Designing a nanobody against a DUF2059 domain-containing protein

The target is a DUF2059 domain-containing protein: MPTKNNDAHLDEMQEEDFLNYLLVEAGFNPEEDDFDQLKAELEPLLMDTIMTKVFEALSDSQREEVMKLFDAGKEAEALAKIEKMIPDYDNFLADVFQQFGDDYLANMELPE

The starting nanobody, numbered sequentially along its chain: QLQLQESGPGLVKPSETLSLTCTVSGGSSVTSGQAWGWIRQPPGKGLEWIGHIFNGRYTRYNPSLENRVTISVDTSKNQFSLKLSSVTAADTAVYYCARIVLGNYEADHRGQGTLVTVSS

Predicted complex (target, then binder):
Amino acid sequence: MPTKNNDAHLDEMQEEDFLNYLLVEAGFNPEEDDFDQLKAELEPLLMDTIMTKVFEALSDSQREEVMKLFDAGKEAEALAKIEKMIPDYDNFLADVFQQFGDDYLANMELPE
Amino acid sequence: QLQLQESGPGLVKPSETLSLTCTVSGGSSVTSGQAWGWIRQPPGKGLEWIGHIFNGRYTRYNPSLENRVTISVDTSKNQFSLKLSSVTAADTAVYYCARIVLGNYEADHRGQGTLVTVSS
């Protein structure tokens, strides 16, 4: 399978398609609402969720290795390492997206 | 051009699982950036959205169906499927597979429909 570095452009397009889908499912309308702004607000929340799930899956030594790369400003290298450390990363990421979407939509639908 | 064809048993016993398959032909892929799903029409009632799968991965289900729904894809056959567990007589309906318009859950293309009767 391609690594995250090789698919970084593809993963960003999949994330954009997913966020567009999620916003429409939440009841937003791309002809009436500013989807670019809404996605910009959601992207950091999704990234925080992804990184939380990634670090939960990594061992202590793997976390240290990745954090050293982030601290050195080597973000692309850190992300490429993560993709190699997590088995079946594409399905892992898709599961995180699914759960994020489920949680987002449930909060939008909570009654008072 | 775009064609959807339902297949599966027309009779299901109460408490068992209703299982249907939809074959998509005419150029569209079940894993492309579209939503593929199921709607049904119980006798004498309106259409009810059951659920859909977007981009071959992301699902959304009608909450009224109480987590009884599973929709999945078979990319090798360009098919998607419905499993509805623990059926009762209330699940008797004409079932349609469809391309789902996100947001309003209407079908812009659908199959001919197949009657599924839940009966002892």
């Amino acid at each position: 399978m391609p690594t995250k570095n090789n698919d970084a452009h593809l993963d960003e397009m999949q994330e954009e398609d997913f966020l567009n889908y999620l916003l429409v499912e939440a009841g937003f309308n791309p002809e009436e609402d500013d989807f670019d702004q809404l996605k910009a607000e959601l992207e950091p929340l999704l990234m925080d969720t992804i990184m939380t799930k990634v670090f939960e899956a990594l061992s202590d030594s793997q976390r240290e290795e990745v954090m050293k790369l982030f601290d050195a400003g080597k973000e692309a290298e850190a992300l490429a390492k993560i993709e190699k450390m997590i088995p079946d990363y594409d399905n892992f990421l898709a599961d995180v997206f699914q759960q994020f979407g489920d949680d987002y939509l449930a909060n939008m639908e909570l009654p008072e | 051009q775009l064609q959807l064809q339902e297949s599966g048993p027309g009779l299901v016993k109460p408490s068992e699982t209703l299982s249907l398959t939809c074959t998509v032909s005419g150029g569209s892929s079940v894993t492309s950036g579209q939503a593929w799903g199921w709607i049904r029409q119980p006798p004498g009632k309106g259409l009810e959205w059951i659920g859909h799968i977007f981009n071959g991965r992301y699902t959304r289900y009608n909450p009224s169906l109480e987590n009884r729904v599973t929709i999945s894809v078979d990319t090798s056959k360009n098919q998607f499927s419905l499993k509805l567990s623990s059926v009762t007589a209330a699940d008797t309906a004409v079932y349609y597979c469809a391309r789902i318009v996100l947001g309003n859950y209407e079908a812009d293309h659908r199959g001919q429909g197949t009657l599924v009767t839940v009966s002892s």

Every structure and every effect on binding described here is a computed prediction, not a measurement.

1. Problem: The starting design is our first reference. Its Phe54, in the CDR2 loop, rests against target Tyr21. In your view, does F54M make the binder stick better? Solution: No, predicted binding is far worse. The mutant has no reliable placement on the target, which suggests that a flexible methionine cannot replace the flat ring against Tyr21. Phe54 stays.

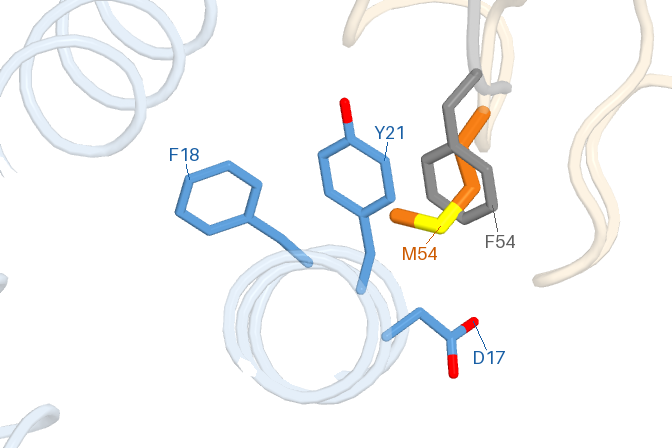
F54M, with the old side chain in gray, the new one in orange, and target Asp17, Phe18 and Tyr21 in blue. Each close-up shows one of several predicted models, with close polar atoms joined by dashes; the text follows the consensus of the predictions, so the two can differ.

2. Problem: Binder Leu102, in CDR3, also touches target Tyr21. Can L102Y be regarded as beneficial? Solution: No, it is predicted to be inconsequential. The tyrosine reaches target Val24 and Glu25 as well as Tyr21, and some CDR2 contacts rearrange, but the wider reach brings no evident advantage. The reference is unchanged.

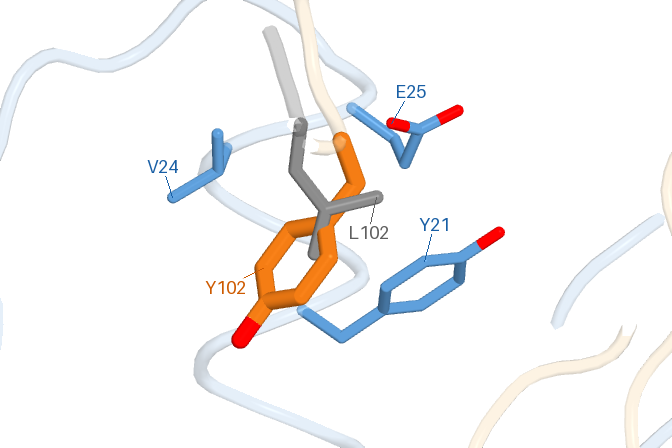
L102Y beside target Tyr21, Val24 and Glu25.

3. Problem: Binder Arg57, in CDR2, lies against target Ala94. Verdict on R57M? Solution: Neutral, by prediction. Methionine touches target Ala94 and Phe97, and the binder shifts, with its His52 trading a hydrogen bond to target Glu25 for one to Tyr21. The added nonpolar contact seems too modest to matter, and the mutation is not kept.

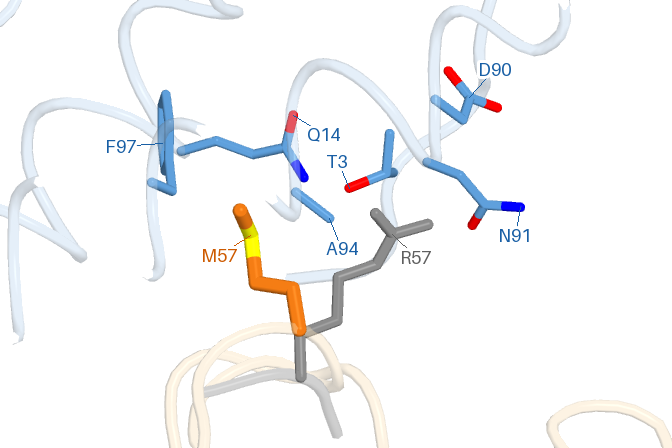
R57M among target residues including Gln14, Ala94 and Phe97.

4. Problem: Binder Arg60, in CDR2, forms salt bridges with target Glu25 and Glu109 and leans on target Leu105. In CDR3, Gly103 grazes target Val24 and Glu25, and binder Tyr105 hydrogen-bonds to Glu25. Would the binder bind better or worse after R60K, G103R and Y105R? Solution: Worse, the prediction says. No dependable bound arrangement emerges, so contacts cannot show which mutation is responsible. Adding positive charge near an acidic patch is apparently not enough. The reference stands.

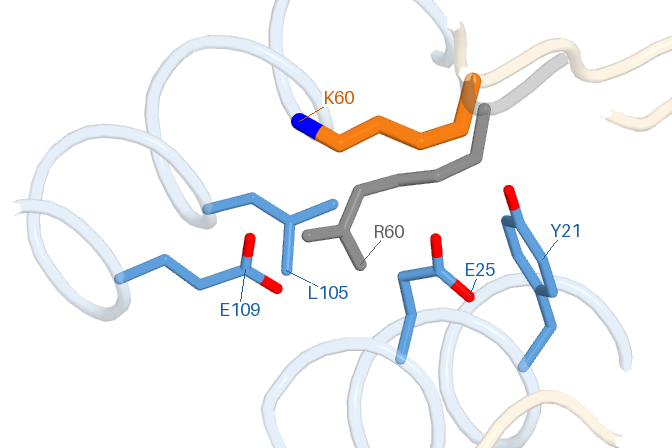
R60K with target Tyr21, Glu25, Leu105 and Glu109.

5. Problem: Binder Tyr58, in CDR2, nestles among target Phe18, Tyr21, Ala94, Phe97 and Gln98, while Arg60 pairs with target Glu25 and Glu109. Do Y58L and R60Y make the binder stick better? Solution: No, they make predicted binding far worse, and the docking becomes uncertain. Losing a ring that spans two helical stretches could explain this, as could losing the salt bridges. Both mutations are dropped.

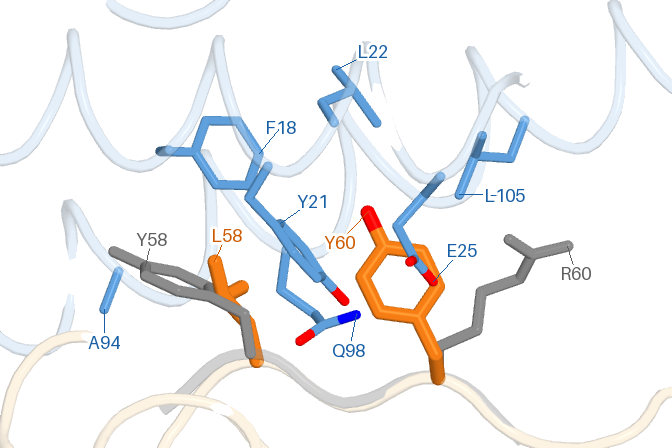
Y58L and R60Y laid onto the reference's pose, near target Phe18, Tyr21, Glu25, Gln98 and Leu105.

6. Problem: Binder Phe54 contacts target Tyr21, and Arg60 bridges the two target glutamates. Can F54V with R60N be regarded as beneficial for engaging the target? Solution: No, the pair is predicted to be highly detrimental. The binder finds no convincing position. Both side chains are shorter and asparagine is uncharged, so packing, charge pairing or both probably suffer. Neither mutation is kept.

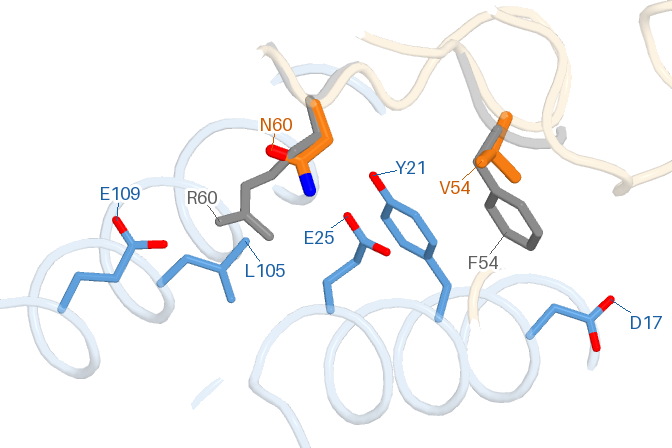
R60N and F54V laid onto the reference's pose, with target Asp17, Tyr21, Glu25, Leu105 and Glu109.

7. Problem: Binder Arg57 touches target Ala94, and Gly103 only brushes target Val24 and Glu25. Verdict on R57Q with G103P? Solution: Strongly detrimental in the model, with no trustworthy contacts to inspect. Proline may deny CDR3 a backbone shape that glycine allows, or glutamine may suit its site poorly, but this design cannot separate the two. The reference holds.

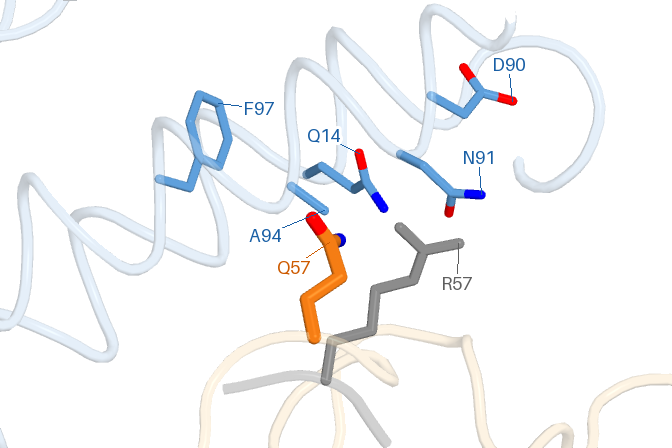
R57Q near target Gln14, Asp90, Asn91, Ala94 and Phe97.

8. Problem: Binder Ala35, in CDR1, makes no consistent contact with the target. Binder Phe54 and Tyr105 meet target Tyr21 and Glu25, respectively. Would binding be better or worse after A35F, F54E and Y105R? Solution: Far worse, as computed, and the bound geometry is unresolved. Replacing a ring with a negative charge near target Asp17 is a plausible cause, although the other mutations may contribute. All three are discarded.

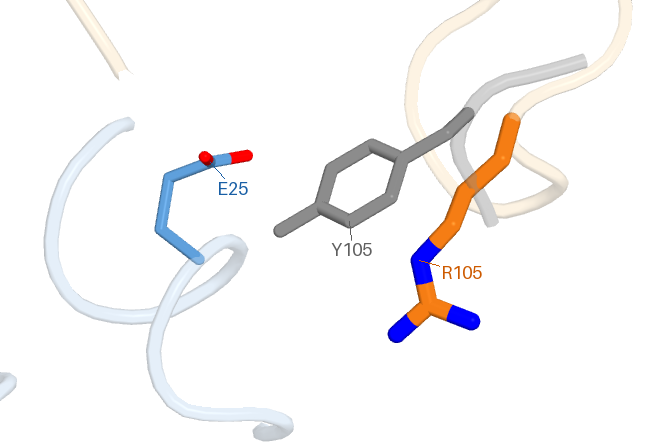
Y105R laid onto the reference's pose, beside target Glu25.

9. Problem: Binder Arg57 still rests on target Ala94. What do you think: does R57F make the binder stick better? Solution: Yes, it greatly improves predicted binding. Phe57 lies against target Phe18, Ala94 and Phe97. Binder His52 switches its hydrogen bond from target Glu25 to Tyr21, binder Phe54 gains target Asp17, and binder Tyr58 leaves Ala94 and bonds to the backbone of target Gly101. Those surrounding changes also accompany the neutral R57M, so the gain probably comes from the ring fitting this hydrophobic patch. This design becomes the reference.

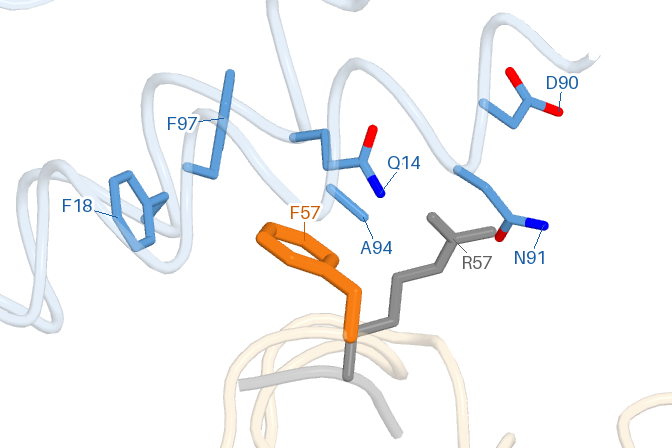
R57F with target residues including Phe18, Ala94 and Phe97.

10. Problem: In the new reference, binder Phe54 touches target Asp17 and Tyr21. Can F54L be regarded as beneficial? Solution: No, it is expected to be very detrimental. Leucine keeps Tyr21 but loses Asp17. Taken with F54M, this suggests that the site needs the shape and reach of the ring, beyond simple hydrophobicity. Phe54 is retained.

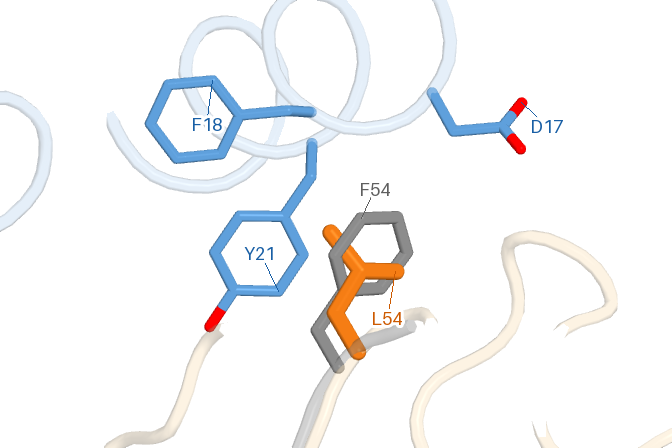
F54L beside target Asp17, Phe18 and Tyr21.

11. Problem: Binder Arg60 holds its salt bridges to target Glu25 and Glu109 and its contact with target Leu105. Verdict on R60Y alone? Solution: Severely detrimental, by prediction. The complex can no longer be placed with confidence. With the mutation isolated, a likely reading is that a bulky neutral ring cannot stand in for a flexible positive side chain beside these glutamates. The reference is unchanged.

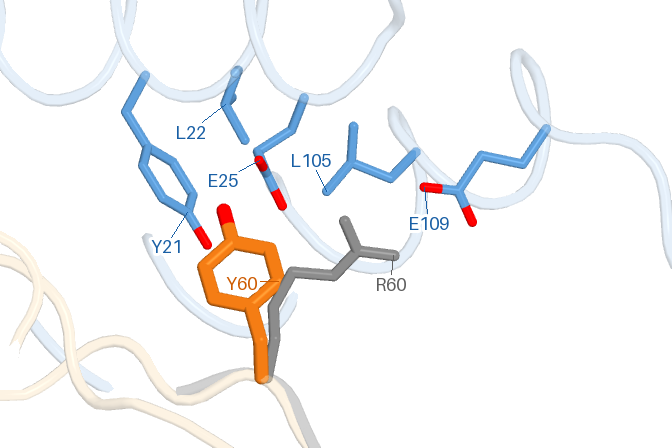
R60Y laid onto the reference's pose, with target Tyr21, Leu22, Glu25, Leu105 and Glu109.

12. Problem: Binder Gly33, in CDR1, skims target Asp17, and Asn55, in CDR2, skims target Gln14 and Asp17. Binder Leu102 now touches target Tyr21 and Val24. Would the binder bind better or worse after G33D, N55L and L102I? Solution: Better, the model indicates. Leu55 settles against target Asp17 and Phe18, although binder Phe57 gives up Phe18, and Ile102 adds target Glu25. Asp33 touches target Asp17, bringing like charges close together. The extra packing may outweigh that repulsion, but no single mutation can be credited. All three enter the reference.

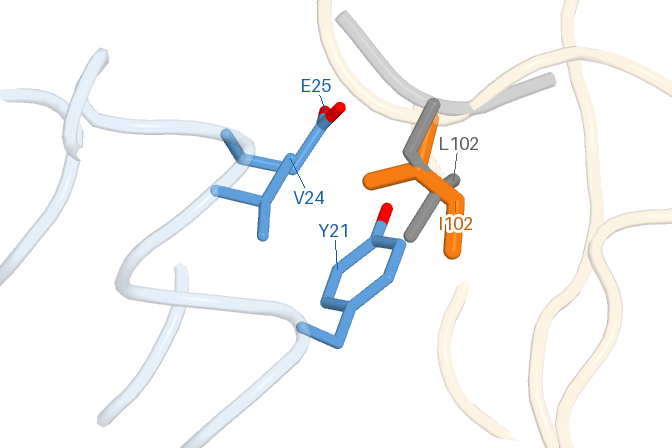
L102I beside target Tyr21, Val24 and Glu25.

13. Problem: Binder Phe54 lies on target Asp17 and Tyr21. Binder Tyr58 now touches target Phe18, Tyr21, Leu22, Phe97 and Gln98 and hydrogen-bonds to target Gly101 and Asp102. Do F54Y and Y58L make the binder stick better? Solution: No, predicted binding is far worse. Tyr54 bonds to the Asp17 backbone and keeps Tyr21, but Leu58 retains only Phe18 and Phe97 and makes no hydrogen bonds. The shrunken footprint at position 58 is the likelier cause, though it is not isolated. Neither mutation is carried forward.

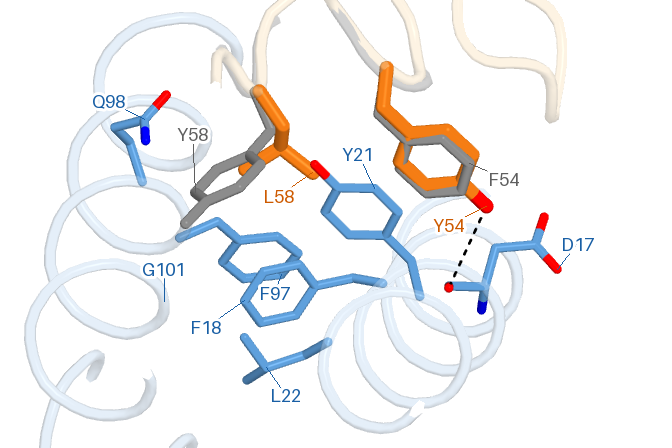
Y58L and F54Y among target residues including Asp17, Phe18, Tyr21, Phe97 and Gly101.

14. Problem: Binder Arg60 engages target Glu25, Glu109 and Leu105, while binder Tyr105 presses against Glu25 and hydrogen-bonds to it. Can R60K with Y105H be regarded as beneficial? Solution: Yes, it is predicted to be beneficial. Lys60 keeps the Glu25 salt bridge and the Leu105 contact but loses Glu109, and His105 preserves the hydrogen bond. Binder His52 gains packing against target Tyr21, while Tyr58 loses target Leu22 and Phe97. These contacts do not readily explain the gain, but they suggest that Glu109 is dispensable here. This design is the new reference.

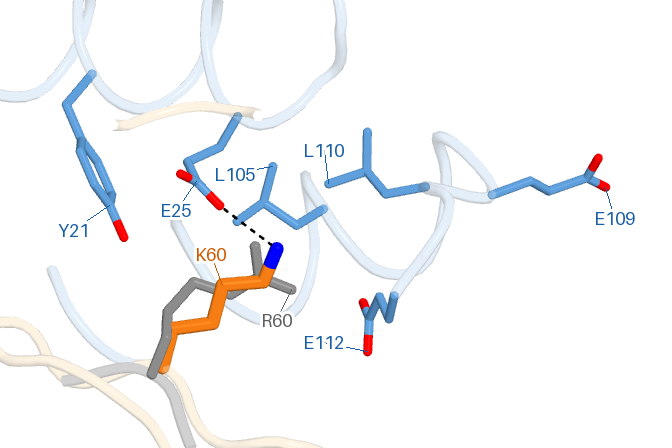
R60K with target residues including Tyr21, Glu25, Leu105 and Glu109.

15. Problem: Binder Tyr61, in CDR2, has no lasting contact with the target. Verdict on Y61F? Solution: Neutral, as modelled. Phenylalanine makes no regular contact either, so the hydroxyl presumably contributes little to the interface. The reference keeps Tyr61.

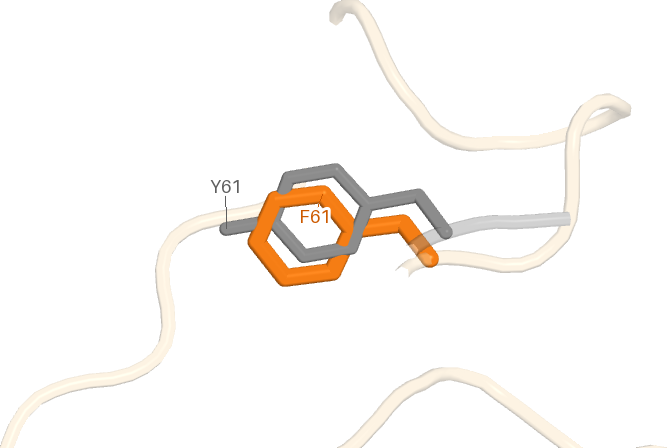
Y61F, with no target residue close enough to be drawn.

16. Problem: Binder Lys60 pairs with target Glu25 and touches target Leu105, and binder His105 hydrogen-bonds to Glu25. Would the binder bind better or worse after K60V and H105K? Solution: Far worse, according to the prediction. Lys105 forms its own salt bridge with Glu25, but Val60 loses both partners and scarcely reaches target Tyr21. A charge supplied from CDR3 apparently cannot make up for the long side chain at position 60, although either mutation may do harm. Both are dropped.

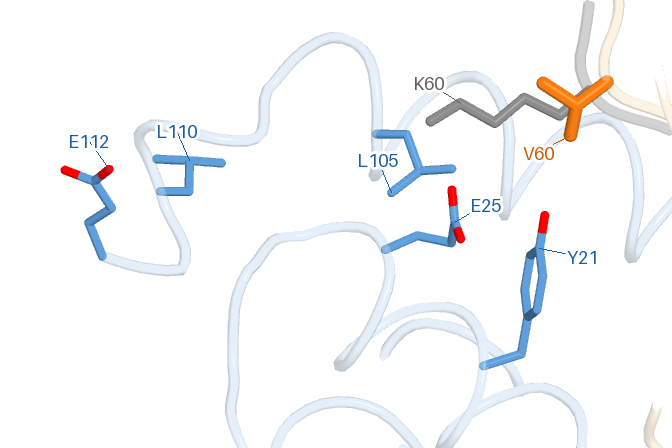
K60V with target Tyr21, Glu25, Leu105, Leu110 and Glu112.

17. Problem: Binder His52, in CDR2, sits against target Tyr21 and hydrogen-bonds to it. In your view, does H52K make the binder stick better? Solution: No, it makes predicted binding far worse. Lys52 leaves Tyr21 for a salt bridge with target Glu25. Binder Lys60 loses both Glu25 and target Leu105, and binder His105 loses its hydrogen bond. The new lysine seems to compete for a glutamate that already has partners. His52 stays.

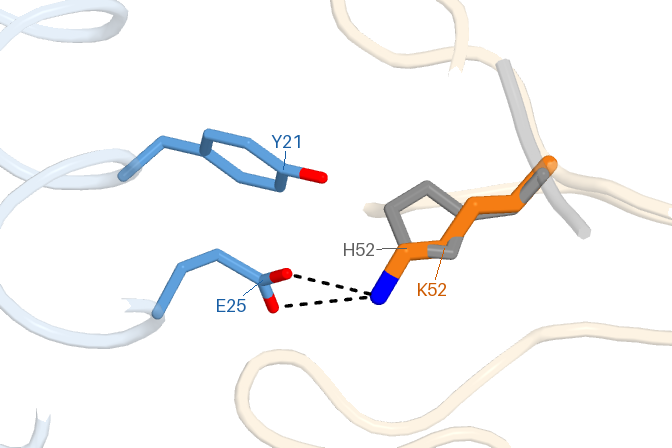
H52K beside target Tyr21 and Glu25.

The best design overall is design 14, which carries G33D, N55L, R57F, R60K, L102I and Y105H. It is predicted to bind far better than the start, and its interface is modelled with confidence.

Its sequence is: QLQLQESGPGLVKPSETLSLTCTVSGGSSVTSDQAWGWIRQPPGKGLEWIGHIFLGFYTKYNPSLENRVTISVDTSKNQFSLKLSSVTAADTAVYYCARIVIGNHEADHRGQGTLVTVSS

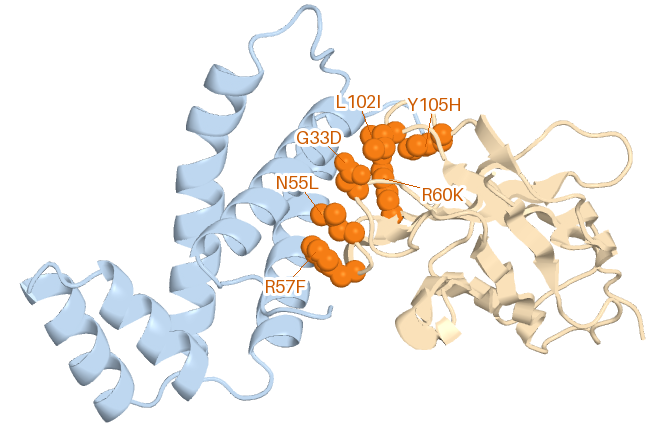
The whole final complex, with the target in pale blue, the binder in pale orange and the side chains that differ from the start as orange spheres.

What does this target want from a binder? The predictions favor an aromatic CDR2 laid against its helices. Binder Phe54 covers target Asp17 and Tyr21, and binder Phe57, the only single mutation with a clear predicted gain, covers target Ala94 and Phe97. Binder Tyr58 spans target Phe18, Tyr21 and Gln98 while hydrogen-bonding to target Gly101 and Asp102. Around these, the binder's branched nonpolar Leu55 and Ile102 are favored as a group with Asp33.

On the polar side, the predictions favor a long, positive side chain at binder position 60, reaching target Glu25 and Leu105. They also favor a hydrogen-bonding ring at binder position 105, with Lys60 and His105 the best pairing tried, and histidine at position 52 against target Tyr21.

The predictions argue against nonaromatic replacements for binder Phe54, uncharged residues at position 60 and a competing lysine at position 52. Leucine at binder position 58, arginine or proline at 103, and arginine or lysine at 105 also appear only in poorer designs, though always alongside other mutations. A new contact or salt bridge is best judged together with whatever it displaces.